Substitutions in a minibinder against a Paenibacillus DUF1433 protein

The surface considered here, on a DUF1433 domain-containing protein from Paenibacillus, is formed mainly by β-strands and their adjoining loops, with a small contribution from a helix. It presents a mixture of hydrophobic, polar and charged side chains. The binder modelled against it is a 63-residue minibinder with two helices. All structures are computed, and each effect reflects a prediction model's assessment of the interface, not a measurement.

Target sequence: MSNEQKEIVQKAEIASLTYFKETYGIDVEFTGHKFIPSDLSHTVSLTGYVKGNKTQEIFSMVDYDTYEVKTGSVPEDIKPLK

Starting binder sequence: SEEKKEIKKEIERTIQDFEPIIYWLLEMASKSSKENREKAFEIAEDIAERFVEVIKEKLKELQ

A model of the two together, with the target as the first chain:
Amino acid sequence: MSNEQKEIVQKAEIASLTYFKETYGIDVEFTGHKFIPSDLSHTVSLTGYVKGNKTQEIFSMVDYDTYEVKTGSVPEDIKPLK
Amino acid sequence: SEEKKEIKKEIERTIQDFEPIIYWLLEMASKSSKENREKAFEIAEDIAERFVEVIKEKLKELQ
Repeated sequence: MSNEQKEIVQKAEIASLTYFKETYGIDVEFTGHKFIPSDLSHTVSLTGYVKGNKTQEIFSMVDYDTYEVKTGSVPEDIKPLK
Repeated sequence: SEEKKEIKKEIERTIQDFEPIIYWLLEMASKSSKENREKAFEIAEDIAERFVEVIKEKLKELQ
């Protein structure tokens, strides 16, 4: 993985941590990432779990031009903050 | 020609890259709440539309 891709992943993780905390009030740990081919989308996906419960899987998709979290997925029993 | 051979290779790579992304998105959506699942499907549809656009462009280059 290039240094540029490492930096993108680090920034995407920060954006996603903020998203999960603000939207659901949860802390997460990341276990993997996947770049969508750049000619299809400037998006990196992240996978992980709710900190303290590895069976509660999460994922996010982050636009790496803006670091907007396009979507974040949590288990169905985790409800968004208002 | 060598140019057309390269375009055909690009099409093959695009197809190879696209397929696993869709399967991965569908897998992640199946683990999500209804709202997040709907959002994941919207993203998958956008990627599929971009895939069709990319393939059409490369096919025009073969003409």

Substitutions are always in the binder. Each variant is made from, and compared with, the reference, meaning the best design so far. Initially this is the starting design, which cannot be placed on the target with confidence.

Ala29Ile + Asn36Tyr + Lys39Ile is predicted to be harmful. It adds hydrophobic character to both helices and removes a positive charge from helix 2. The binder's placement remains uncertain, so no contact explains the decline.

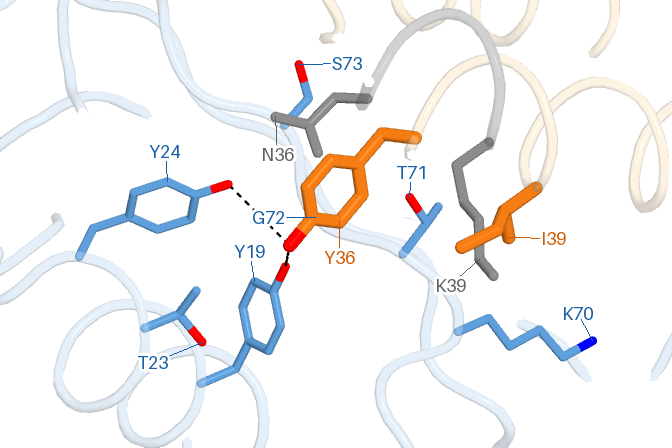
Asn36Tyr and Lys39Ile near target Tyr19, Tyr24 and Thr71, with old side chains in gray, new ones in orange and target residues in blue. Here and below, any dashes link polar atoms that lie close in one sampled model; the text counts only contacts that most of the models share.

Met28Glu is predicted to be neutral. Exchanging a flexible hydrophobic side chain in helix 1 for an acidic one leaves the binding mode unresolved, and the substitution is not kept.

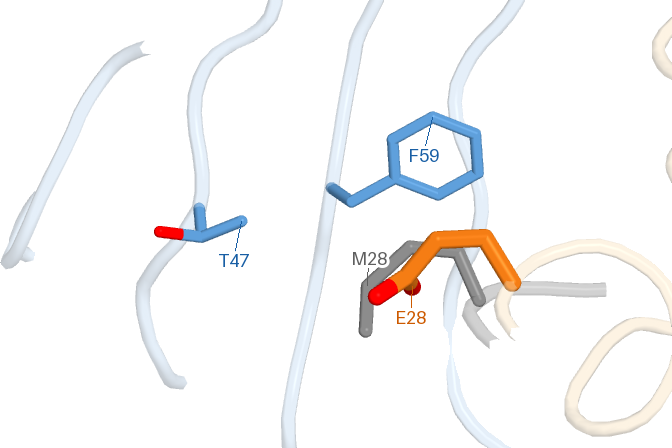
Met28Glu with target Thr47 and Phe59.

Met28Asn leaves predicted binding about the same. A shorter, uncharged polar group does no more than glutamate to settle the binder on the target, and methionine stays.

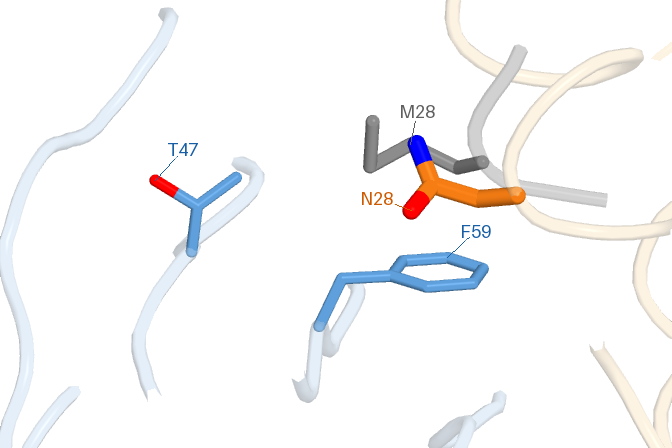
Met28Asn with target Thr47 and Phe59.

With Met28Phe + Lys31Arg + Asn36Gln + Val54His, predicted binding is weaker. The variant introduces a ring into each helix and lengthens the amide at position 36. Without a reliable complex, the loss cannot be traced to any one change.

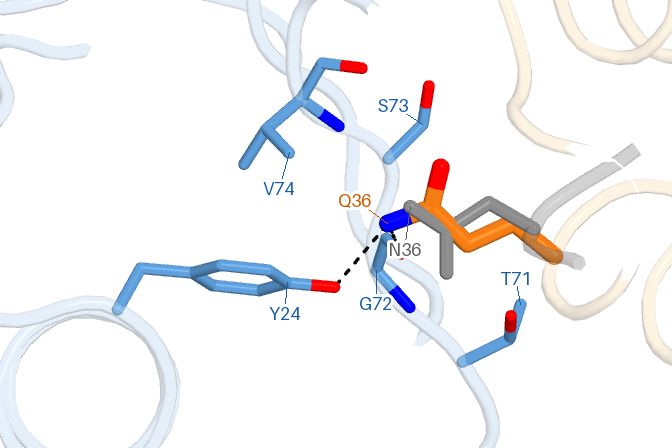
Asn36Gln with target Tyr24 and Thr71 through Val74.

The Ser32Ile + Asn36Gln + Val54Phe variant is predicted to bind worse. Hydrophobic bulk increases in the connecting loop and in helix 2, but the interface is still too uncertain to interpret.

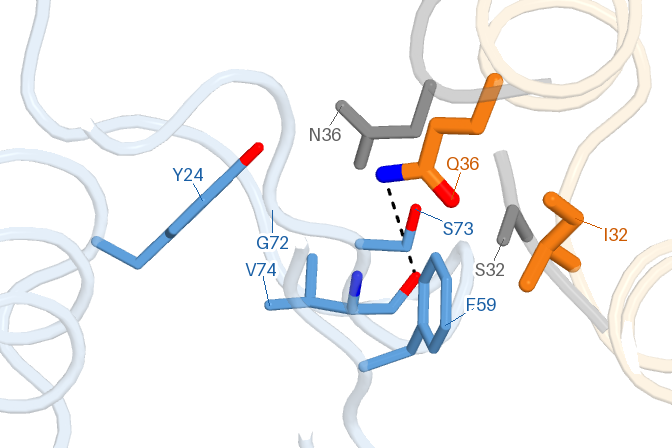
Asn36Gln and Ser32Ile with target Tyr24, Phe59 and Ser73.

Ile43Gln is predicted to be harmless but brings no gain. A polar amide replaces a branched hydrocarbon in helix 2 without defining a binding mode, and it is not carried forward.

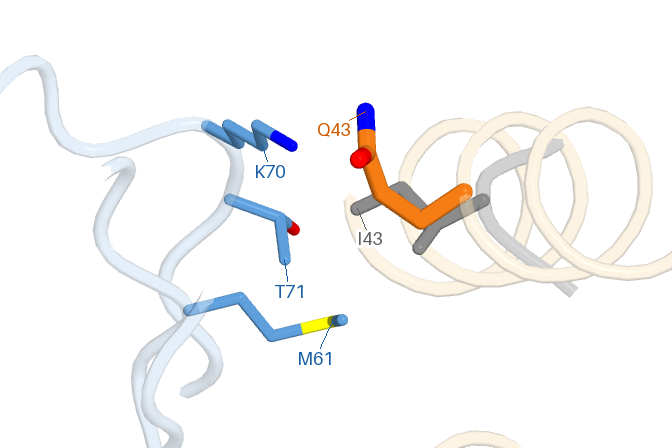
Ile43Gln with target Met61, Lys70 and Thr71.

For Asn36Met + Ala44Leu + Ala48Glu, predicted affinity falls. All three substitutions enlarge side chains in helix 2, and there are no dependable contacts to account for their joint effect.

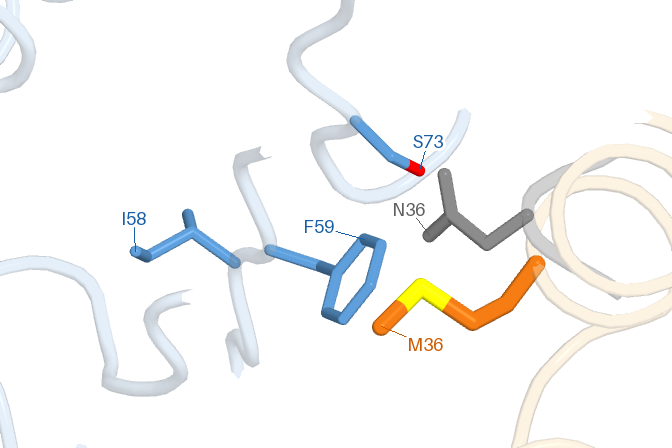
Asn36Met with target Ile58, Phe59 and Ser73, the old binder superimposed on the new placement.

Lys31Gly is predicted to be deleterious. Glycine removes the side chain and could loosen the end of helix 1, although the unresolved complex offers no support for a specific cause. The starting design remains the reference.

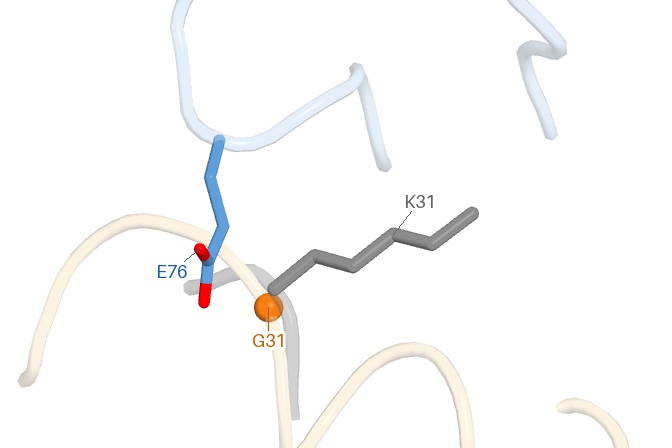
Lys31Gly with target Glu76, the old binder superimposed on the new placement.

Asn36Glu is predicted to be beneficial, and the variant becomes the reference. The binder now has a well-defined position on the target. Its Glu36, early in helix 2, forms hydrogen bonds with target Tyr19, Tyr24 and Thr71, and its own backbone also bonds to Thr71. It further lies against target Gly72 and bonds to that residue's backbone. A carboxylate is a good acceptor for clustered hydroxyl and backbone NH groups, and glutamate reaches farther than asparagine, which plausibly explains the gain. Tyrosine, glutamine and methionine gave no such anchoring, but each came with other substitutions, so those comparisons are imperfect.

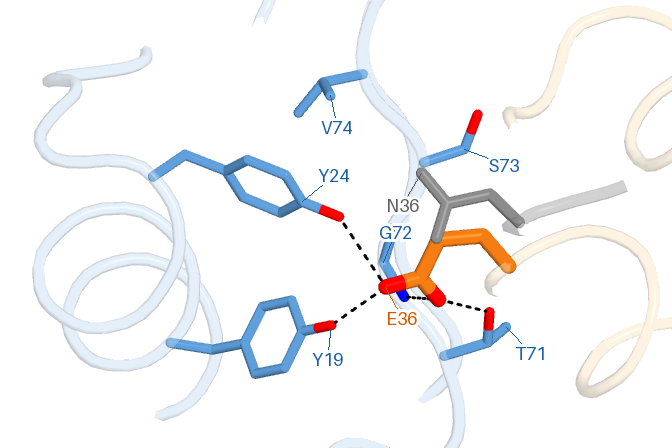
Asn36Glu with target Tyr19, Tyr24, Thr71 and Gly72.

With Lys31Tyr, predicted binding is weaker. Binder Lys31 only grazes target Glu57, Ser73 and Val74, yet with tyrosine the binder's placement becomes uncertain again. A positive charge near Glu57, or lysine's preference for helices, may matter. Either would fit the result with glycine, while the earlier arginine cannot be judged apart from its companions. Lysine is retained.

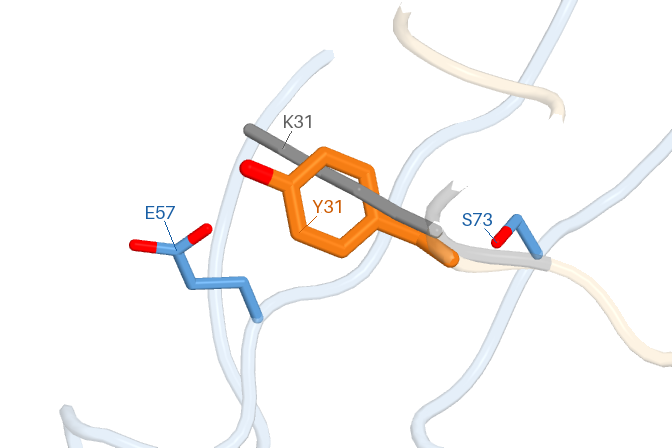
Lys31Tyr with target Glu57 and Ser73.

Ala40Leu is predicted to be helpful and is carried forward. Alanine at this helix 2 position scarcely reaches target Thr71, whereas leucine rests against both Thr71 and Phe59. The larger hydrophobic side chain probably fills space over the strands, enough to outweigh the loss of the hydrogen bond between the binder's Glu36 backbone and target Thr71.

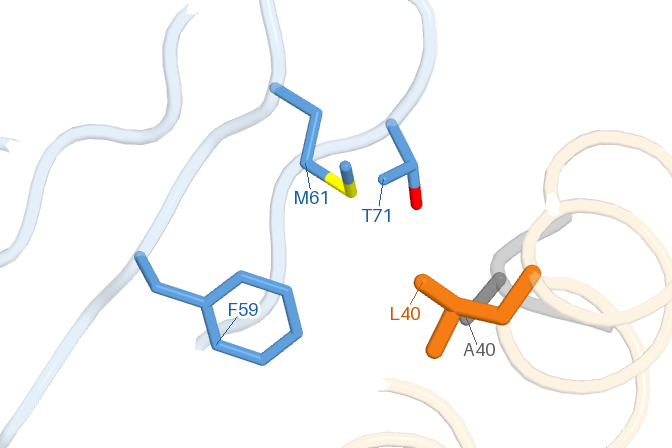
Ala40Leu with target Phe59, Met61 and Thr71.

For Ile21Val + Trp24Phe + Met28Gln + Ala48Glu, predicted affinity rises, and all four substitutions enter the reference. In helix 1, valine keeps the contacts that isoleucine made with target Ile36 and Pro37, and glutamine lies against target Phe59 as methionine did. Tryptophan at position 24 touched target Ser45 and Met61; the smaller phenylalanine keeps Ser45 and trades Met61 for Lys34 and Phe59. Position 48 has no persistent target contact before or after. Elsewhere, binder Glu36 gains contact with target Ser73 and binder Ile47 with target Leu40, while the binder's own Leu40 loses contact with target Phe59. Smaller side chains on helix 1 may let both helices settle differently, but no single substitution can be credited.

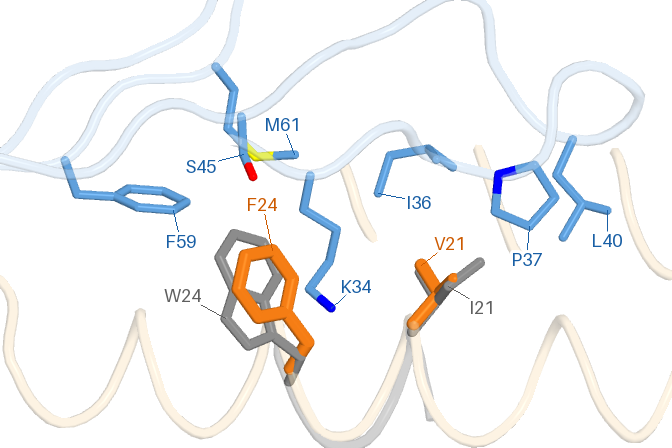
Trp24Phe and Ile21Val with target Lys34, Ile36, Pro37, Ser45, Phe59 and Met61.

Asp46Glu is predicted to be neutral and is not adopted. Aspartate at this helix 2 position makes no lasting contact, and the longer glutamate just brushes target Lys70. The charges are complementary, but the encounter appears too marginal to matter.

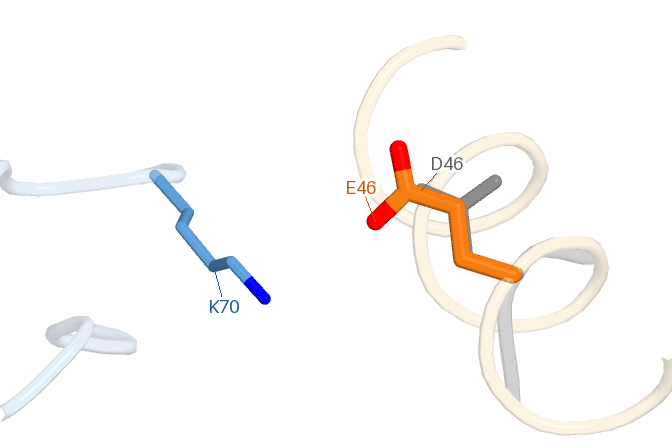
Asp46Glu with target Lys70.

The Lys8Leu + Pro20Asn + Glu61Lys variant is predicted to bind better and becomes the reference. None of these positions consistently touches the target in either form. Binder Phe18 loses its contact with target Leu40, and binder Ile43 its contact with target Thr71, so the interface does not explain the gain. Removing a proline from within helix 1 could restore backbone hydrogen bonding there, but that change is not tested alone.

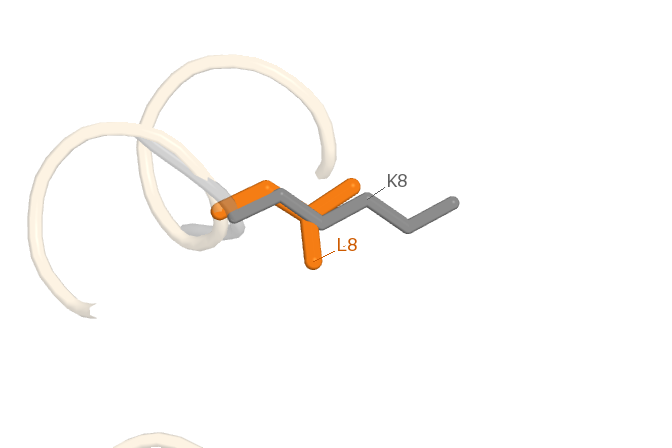
Lys8Leu, with no target residue near enough to be drawn.

With Tyr23Ala + Lys34Gly + Asp46Glu, predicted affinity is essentially unchanged, and the reference stands. Binder positions 23 and 34 make no sustained target contact before or after, while binder Glu46 now forms a salt bridge with target Lys70. Ion pairs exposed to water often contribute little, though the other substitutions could also mask a benefit.

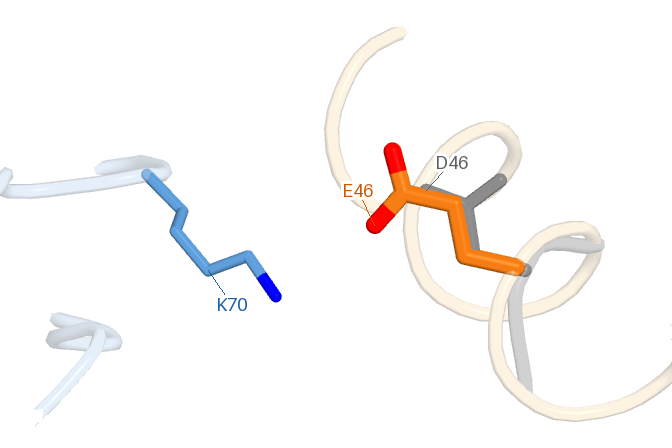
Asp46Glu beside target Lys70.

Asp17Ser + Leu25Val + Ile43Trp + Ile47Phe is predicted to be deleterious and is not kept. Helix 2 gains contacts: tryptophan preserves those with target Met61 and Lys70, adds Ile36 and Thr43, and forms a hydrogen bond to Thr43, while phenylalanine adds target Ile36 to Leu40 and Ser41. Around the connecting loop, binder Lys31 forms a salt bridge with target Glu57, binder Ser32 bonds to target Ser73, and the backbones of binder Ser33 and target Val74 pair.

Helix 1, however, loses ground. Serine at position 17 removes a like charge near target Asp39 but only skims target Pro37 and Leu40, whereas aspartate sat against Pro37. Valine at position 25 gives up leucine's contact with target Met61, and binder Val21 parts from target Pro37. The large rings may prop the shortened helix 1 side chains away from the surface, although the four effects cannot be separated.

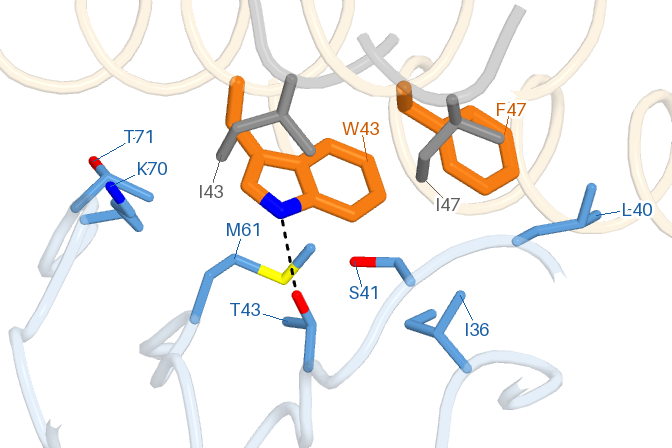
Ile43Trp and Ile47Phe with target Ile36, Leu40, Ser41, Thr43, Met61 and Lys70.

The best design overall carries Lys8Leu + Pro20Asn + Ile21Val + Trp24Phe + Met28Gln + Asn36Glu + Ala40Leu + Ala48Glu + Glu61Lys. It is predicted to bind far better than the starting design, and its interface is modelled with confidence.

Final binder sequence: SEEKKEILKEIERTIQDFENVIYFLLEQASKSSKEEREKLFEIAEDIEERFVEVIKEKLKKLQ

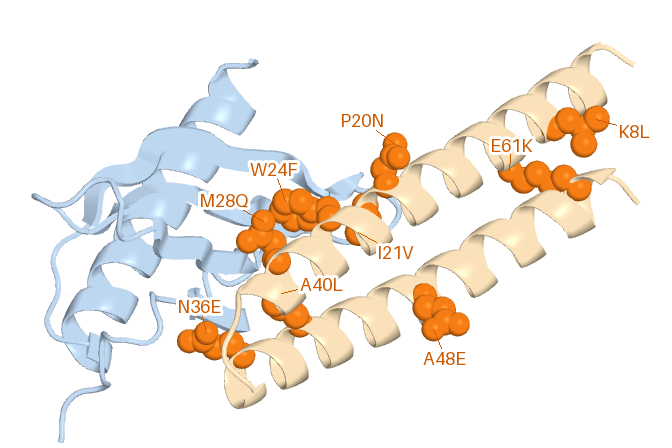
The whole final complex, with the target in pale blue, the binder in pale orange and side chains that differ from the start as orange spheres.

The predictions favor a binder that lays both helices across the target's strands and the neighbouring loop. The gains traceable to single substitutions come from glutamate at binder position 36 and leucine at 40. Their initial contacts do not all persist: in the final complex, binder Glu36 rests against target Ser73 without its earlier hydrogen bonds, and binder Leu40 is no longer among the steady contacts.

On helix 1, the predictions favor a compact hydrophobic residue such as Val21 against target Ile36 and Pro37, an aromatic Phe24 against target Lys34, Ser45 and Phe59, and Leu25 with the reach to meet target Met61. Binder Gln28 covers target Phe59, and binder Asp17 meets target Pro37 despite the nearby Asp39. On helix 2, they favor aliphatic Ile43 over target Met61 and Lys70, with binder Lys39 alongside target Thr71. Binder Ile47, Arg50 and Phe51 gather around target Leu40, and the arginine also bonds to the backbone of target Asp39.

The predictions disfavor glycine or tyrosine in place of binder Lys31, and large aromatics at positions 43 and 47 combined with shorter side chains at 17 and 25. A salt bridge to target Lys70 brings no evident predicted benefit, and extra contacts on one helix appear less valuable than keeping both helices seated.